# Antibody substitutions against a DUF427 domain-containing protein

The target is a bacterial DUF427 domain-containing protein.

Target sequence: MRATFNGQTLAESDATVVVEGNHYFPPESVDWELLEATDTHTTCPWKGVASYWSVADAGPEAKDVAWAYPDPKDAAKEITNHVAFWRGVVVEP

Starting antibody Fv, numbered sequentially along each chain: VH: EVQLVESGGGLVKPGGSLKLSCAASGFDGDNYSDSWVRQTPEKRLEWVAMIQNILGLTYYPDSVKGRFTISRDNAKNTLYLQMSSLRSEDTAMYYCARTNALRGFPYWGQGTLVTVSA VL: DIQMTQSPASQSASLGESVTITCLASQTVTKNLAWYQQKPGKSPQLLIYADDNLFDGVPSRFSGSGSGTKFSFKISSLQAEDFVSYYCQQRNLHRFTFGGGTKLEIK

Co-folded model of the target and the binder:
Amino acid sequence: MRATFNGQTLAESDATVVVEGNHYFPPESVDWELLEATDTHTTCPWKGVASYWSVADAGPEAKDVAWAYPDPKDAAKEITNHVAFWRGVVVEP
Amino acid sequence: EVQLVESGGGLVKPGGSLKLSCAASGFDGDNYSDSWVRQTPEKRLEWVAMIQNILGLTYYPDSVKGRFTISRDNAKNTLYLQMSSLRSEDTAMYYCARTNALRGFPYWGQGTLVTVSA
Amino acid sequence: DIQMTQSPASQSASLGESVTITCLASQTVTKNLAWYQQKPGKSPQLLIYADDNLFDGVPSRFSGSGSGTKFSFKISSLQAEDFVSYYCQQRNLHRFTFGGGTKLEIK
């Protein structure tokens, strides 16, 4: 699996974990320097609090396109710090 | 302004060990990685280790994997490179360098020389 | 790993001329190519990042171009201080590879 934004690879792994239709990329497969943490958080009842990242090159289409659970609840410990992507990020094999 | 200052280089025999230090100062933000990059006597530049700031994830090329260990002491803002099983081809000027979203290394130290010789 | 083939290894030129240095990558590189200057006895200094962006404080006579597997670095109107060494560098996720370098000498 590879996640790209405007042709730039944000993550690449053959060991993603699929949860609710989303590919969660292992933290070691993510290029964190391309990502900028934001103040956006959401809460899932069973996964916990998601933190969000934008692609660092700025622009509204790049805002909050990645999320992860840095401190998940027990049921989601498998995806601790695994990153999922949406919106303008292309996720494909 | 980010400043990086290496130390701990010297002469070591093959099979020996050496620990390099890199003292960092200045404003850093959170989203960076620190690396060791060496320059051989033939002037080739080779990346040898990286540690990601936030999660502490580490990465190595095959040439040094298992022999070199990068680490950080966040309280001292200091980067380390523990080298073991040293070989003559490890002789180089060792730089610490920082990368960020620019994708290159905007910050370098002045280097510390490691010589591996019998 | 992506291999970087940098050419030429050395180049002679006169003050005021322009020179072009090339790096060829073994695989596609997208927004991950950088160019460095290295003066004798000094560490490398970033000139160009993300293929074609000029780093802060770098004179506009330096430029980068190219995409995919072929990248060019150009110095227009060569100054005396430009006759030093230059390196390209790619990043693929968490791995970095440098070109072999180009030494620019005054003719």

All structures and outcomes here are computed, and none has been checked by experiment.

## Round 1: light H94N

It seems from the prediction that the light H94N variant binds more strongly than the starting design. In CDR-L3, histidine packs against target V30 and hydrogen-bonds to the backbone of target E28 and V30. Asparagine keeps only the V30 bond, while light L93 gains packing against target A11 and E12. Although two heavy-chain hydrogen bonds disappear, the smaller amide may let this loop settle better. This variant becomes the parent sequence.

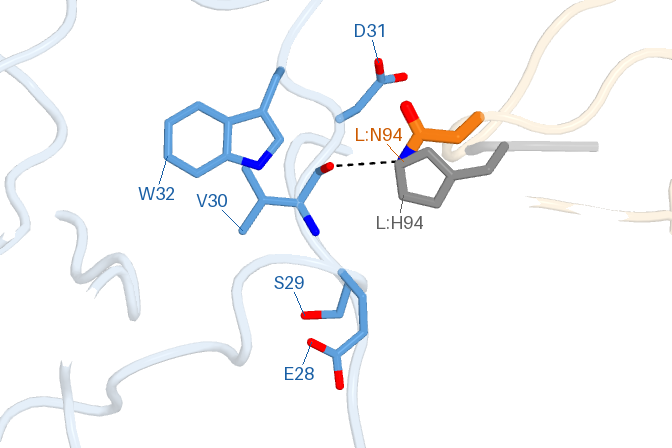
Light H94N beside target E28, V30 and D31, with the old side chain gray, the new one orange and the target's residues blue. Dashes in these pictures mark polar contacts in a single prediction; the text goes by what most predictions agree on, which may be fewer bonds.

## Round 2: heavy L57K and light N92Q

Carrying heavy L57K and light N92Q, the binder forms a far weaker predicted interaction than the parent sequence. Heavy L57 in CDR-H2 packs against target P27 and E28, while light N92 grazes target D31. The variant cannot be placed reliably, so its contacts are unknown. Losing leucine's nonpolar packing may matter, but neither substitution is tested alone.

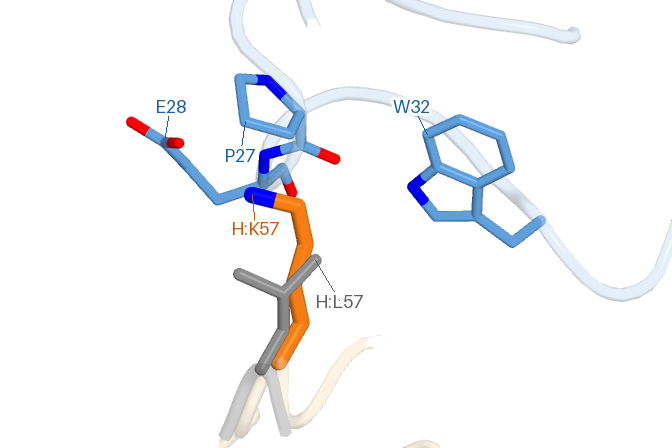
Heavy L57K near target P27, E28 and W32, with the variant laid onto the earlier design's pose.

## Round 3: heavy I54V

Computational assessment places heavy I54V level with the parent sequence. Neither side chain at this CDR-H2 position touches the target consistently, so removing one carbon plausibly costs little. Heavy Q52 gains packing against target W32, but the substitution is not retained.

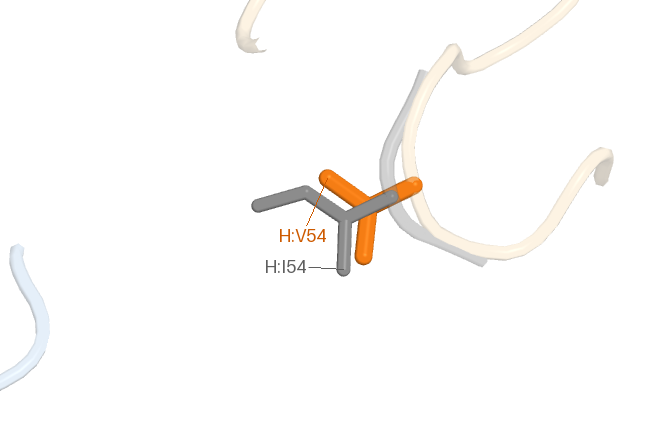
Heavy I54V, with no target residue close enough to draw.

## Round 4: light N32A

Per the model, light N32A probably impairs recognition of the target. The CDR-L1 asparagine only brushes target L34, and alanine makes no lasting contact. Neighbouring light K31 stops packing against target Q8, although hydrogen bonds form elsewhere. The amide may help position the loop, and it stays.

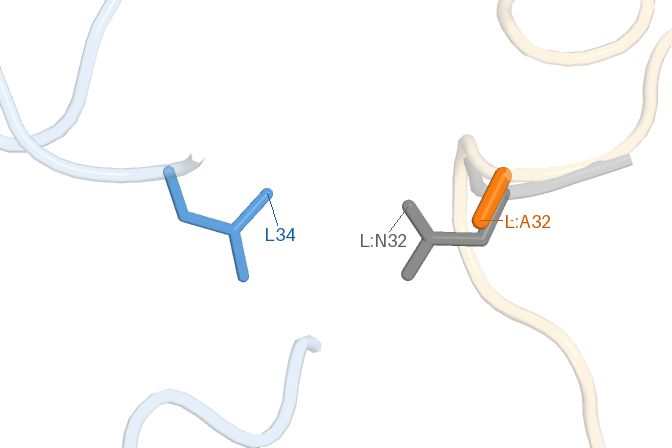
Light N32A near target L34.

## Round 5: heavy T99S

Once heavy T99S is introduced, the antibody is predicted to become a weaker binder. In CDR-H3, threonine's packing against target E33 gives way to a serine hydrogen bond. Heavy CDR-H1 also gains hydrogen bonds, but light T30 and K31 lose contacts around target G7 and Q8. Those losses may outweigh the gains, and the parent sequence stands.

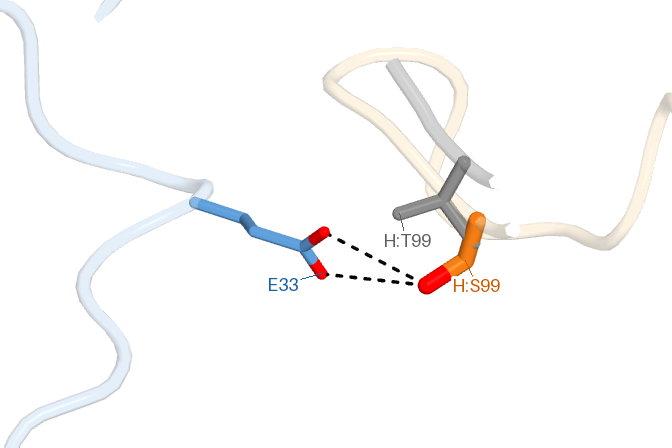
Heavy T99S beside target E33.

## Round 6: heavy I54V and L102G

The variant with heavy I54V and L102G seems, in the model, to bind more strongly than the parent sequence. Heavy position 54 remains out of contact, and heavy position 102 in CDR-H3 bonds to target E33 through its backbone with either residue. Heavy R103 gains a salt bridge to target D57, and heavy Q52 and L55 gain packing against target W32 and N81, respectively. Heavy Y59 and light T30 lose some contacts.

Since I54V alone makes little difference, L102G probably drives the gain, alone or with it. Glycine may free the loop to bring the arginine toward the aspartate. Both substitutions enter the parent sequence.

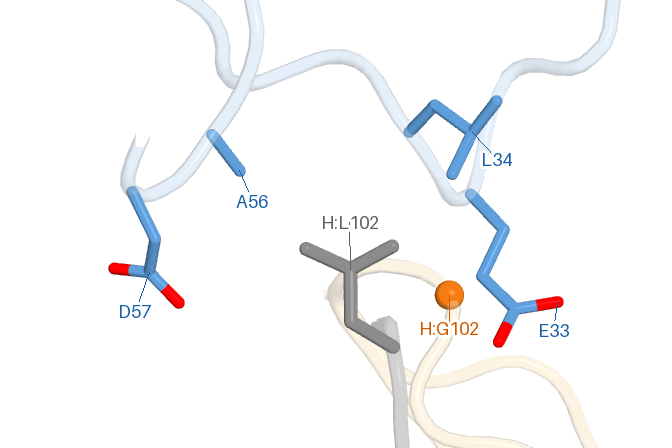
Heavy L102G near target E33, L34 and D57.

## Round 7: light N94G

With light N94G, the computed interaction is weaker than that of the parent sequence. Glycine loses the hydrogen bond to the target V30 backbone, light L93 shifts from target T9 and E12 toward D31, and heavy Y59 loses its bond to the target E28 backbone. Alongside round 1, this suggests a preference for a compact side chain that can still hydrogen-bond. Asparagine stays.

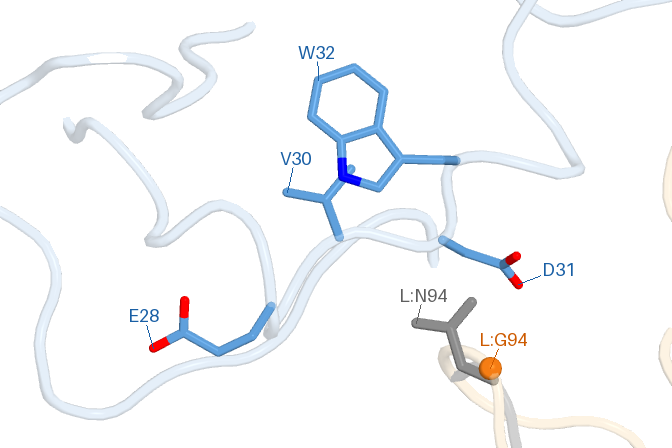
Light N94G near target E28, V30 and D31.

## Round 8: light T30N

The prediction for light T30N puts it on a par with the parent sequence. Both residues merely skim target G7 and Q8 from CDR-L1, so exchanging these small polar groups appears to matter little. Threonine remains.

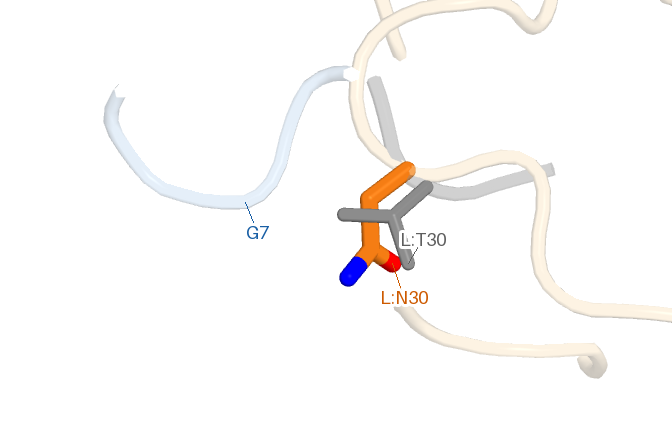
Light T30N near target G7.

## Round 9: light T30K

According to the model, light T30K probably leaves recognition intact. The longer lysine turns a glancing contact into packing against target G7, but finds no salt-bridge partner. This position appears tolerant, and the parent sequence is unchanged.

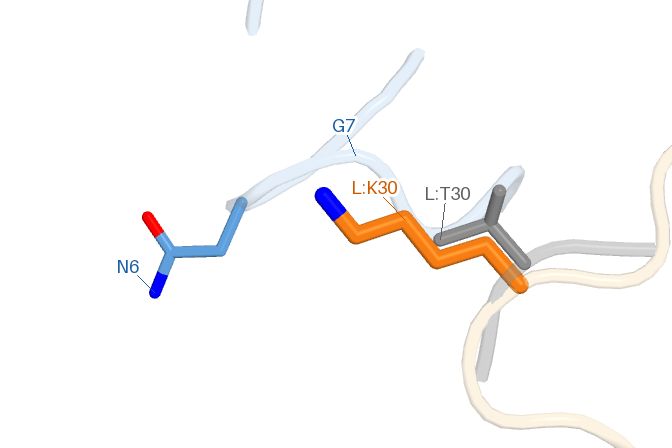
Light T30K near target N6 and G7.

## Round 10: heavy T99N

With heavy T99N in place, predicted binding is neither tighter nor weaker. In the current parent sequence, threonine both packs against and hydrogen-bonds to target E33. Asparagine does the same, which may explain the tie, although light L93 loses its backbone bond to target D31. The substitution is not kept.

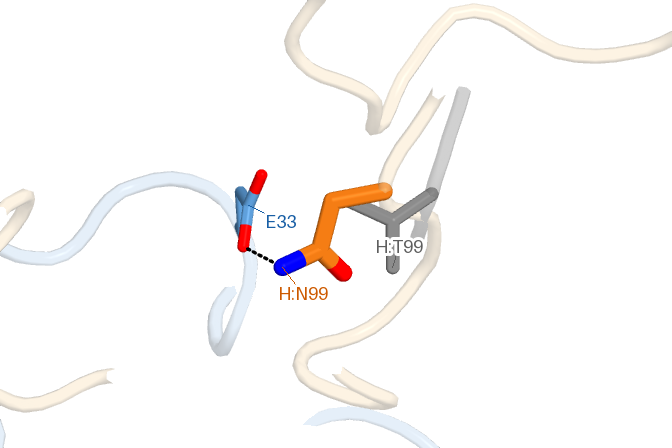
Heavy T99N beside target E33.

## Round 11: heavy Y59S and light R91K

It appears from the model that the heavy Y59S, light R91K variant binds far less strongly than the parent sequence. The short serine in CDR-H2 loses tyrosine's hydrogen bond to the target E28 backbone. Lysine in CDR-L3 preserves arginine's salt bridges to target D31 and E33, but not its packing against target L34. Light-chain hydrogen bonds to target Q8 and D31 also vanish. Preserving charge is apparently not enough here, though either substitution could be responsible. Both are dropped.

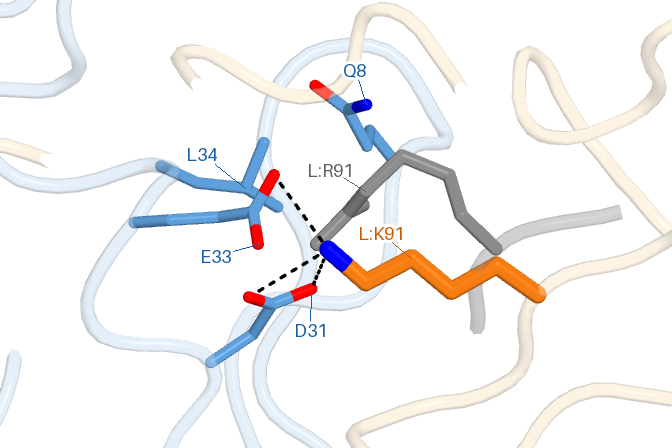
Light R91K among target Q8, D31, E33 and L34.

## Round 12: light N32H

Carrying light N32H, the binder makes a far weaker modelled interaction than the parent sequence. Asparagine now hydrogen-bonds to target Q8; histidine keeps that bond and adds packing against target Q8 and L34. Other packing appears too, but light K31 and L93 lose backbone bonds to target Q8 and D31, respectively. The ring may displace both loops. Asparagine, which stays, seems to fit better than either the smaller alanine or the bulkier histidine.

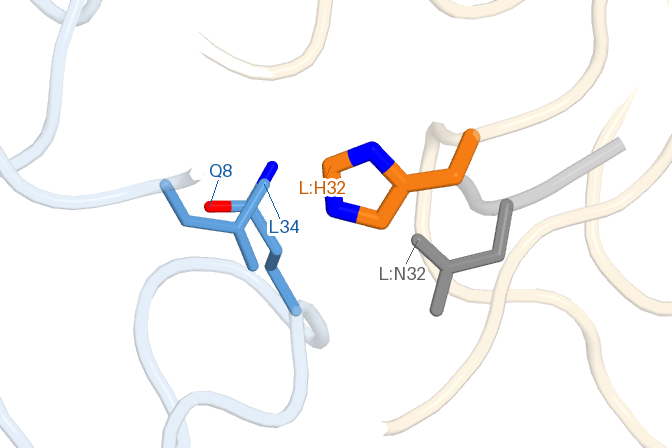
Light N32H near target Q8 and L34.

## Round 13: heavy N100K

Computation rates heavy N100K about equal to the parent sequence. Both residues at this CDR-H3 position hardly reach target E33. Lysine forms no salt bridge, suggesting that a positive charge needs the right geometry to help. It is not carried forward.

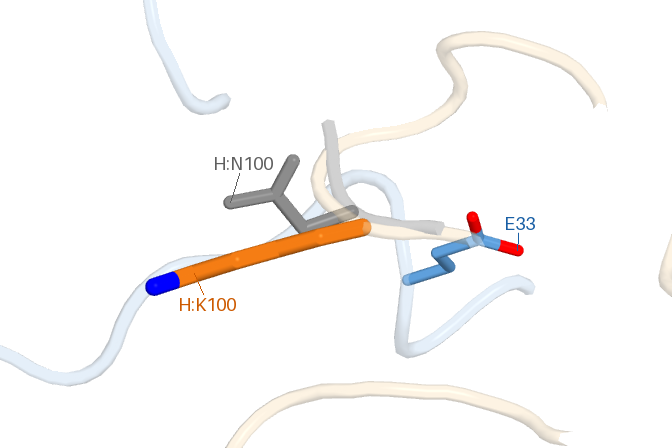
Heavy N100K near target E33.

## Round 14: heavy S33M and light N92H

Per the model, heavy S33M with light N92H probably impairs recognition severely. Faint contacts become packing: methionine in CDR-H1 against target E33, and histidine in CDR-L3 against target T9. Light L93 again loses its backbone bond to target D31. Added bulk may crowd this polar region, but the two effects cannot be separated. Neither substitution is kept.

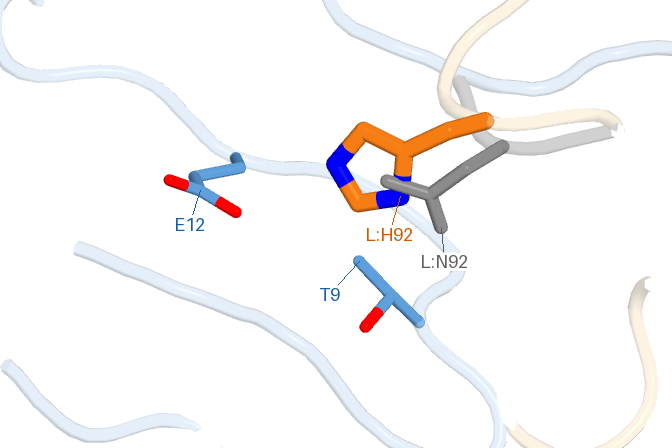
Light N92H near target T9 and E12.

## Round 15: heavy T99S

Once heavy T99S is introduced into the current parent sequence, the antibody is predicted to bind more tightly. Serine keeps the hydrogen bond to target E33 but gives up the packing. Heavy N31 gains a bond to the target W32 backbone, while light R91 loses its salt bridge to target E33 and light L93 its bond to target D31.

These contacts do not clearly explain the gain. The same substitution fares worse in round 5, before heavy I54V and L102G, so its effect seems to depend on the surrounding loops. It is retained.

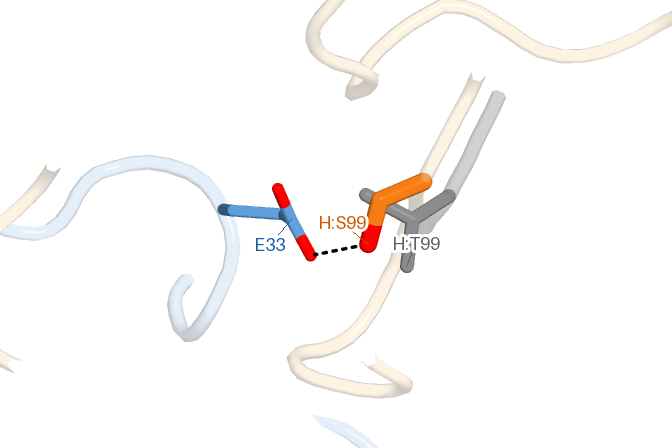
Heavy T99S next to target E33.

## The resulting design and the target's preferences

The best design carries light H94N and heavy I54V, T99S and L102G. It is predicted to bind far better than the starting design, with a confidently modelled interface.

Final sequence: VH: EVQLVESGGGLVKPGGSLKLSCAASGFDGDNYSDSWVRQTPEKRLEWVAMIQNVLGLTYYPDSVKGRFTISRDNAKNTLYLQMSSLRSEDTAMYYCARSNAGRGFPYWGQGTLVTVSA VL: DIQMTQSPASQSASLGESVTITCLASQTVTKNLAWYQQKPGKSPQLLIYADDNLFDGVPSRFSGSGSGTKFSFKISSLQAEDFVSYYCQQRNLNRFTFGGGTKLEIK

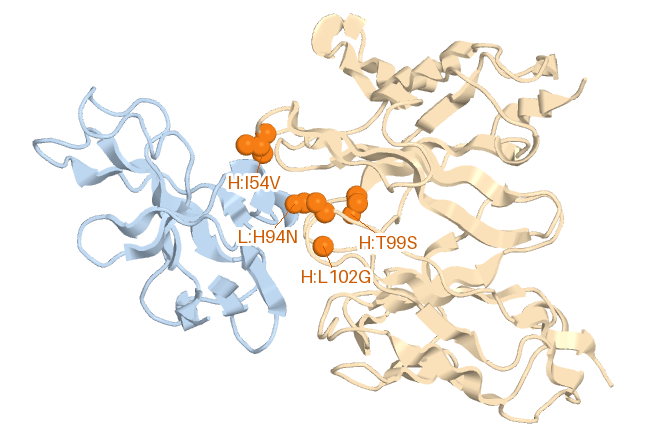
The final complex, with the target pale blue, the binder pale orange and side chains that differ from the start as orange spheres.

The predictions favor small polar groups and backbone hydrogen bonds around target E33, supplied by heavy S33, S99, A101 and G102. Serine at heavy 99 is favored only in the background containing V54 and G102. Arginines at heavy 103 and light 91 meet target D57 and D31, respectively.

Compact amides suit light 32, facing target Q8, and light 94, facing the target V30 backbone. Heavy N31 similarly bonds to the backbone of target W32 and L35, and light K31 engages target N6 and Q8.

Larger side chains supply the packing: heavy Q52 and L55 on target W32, heavy L57 and Y59 around target P27 and E28, and light L93 on target T9, A11 and E12. Light 30 and heavy 54 and 100 tolerate the replacements tried.

The predictions argue against removing the amide at light 94 or replacing light N32 with alanine or histidine. They also disfavor heavy L57K with light N92Q, heavy Y59S with light R91K, and heavy S33M with light N92H, though only as pairs. Extra packing or charge is not in itself expected to help, particularly where it disturbs neighbouring backbone hydrogen bonds.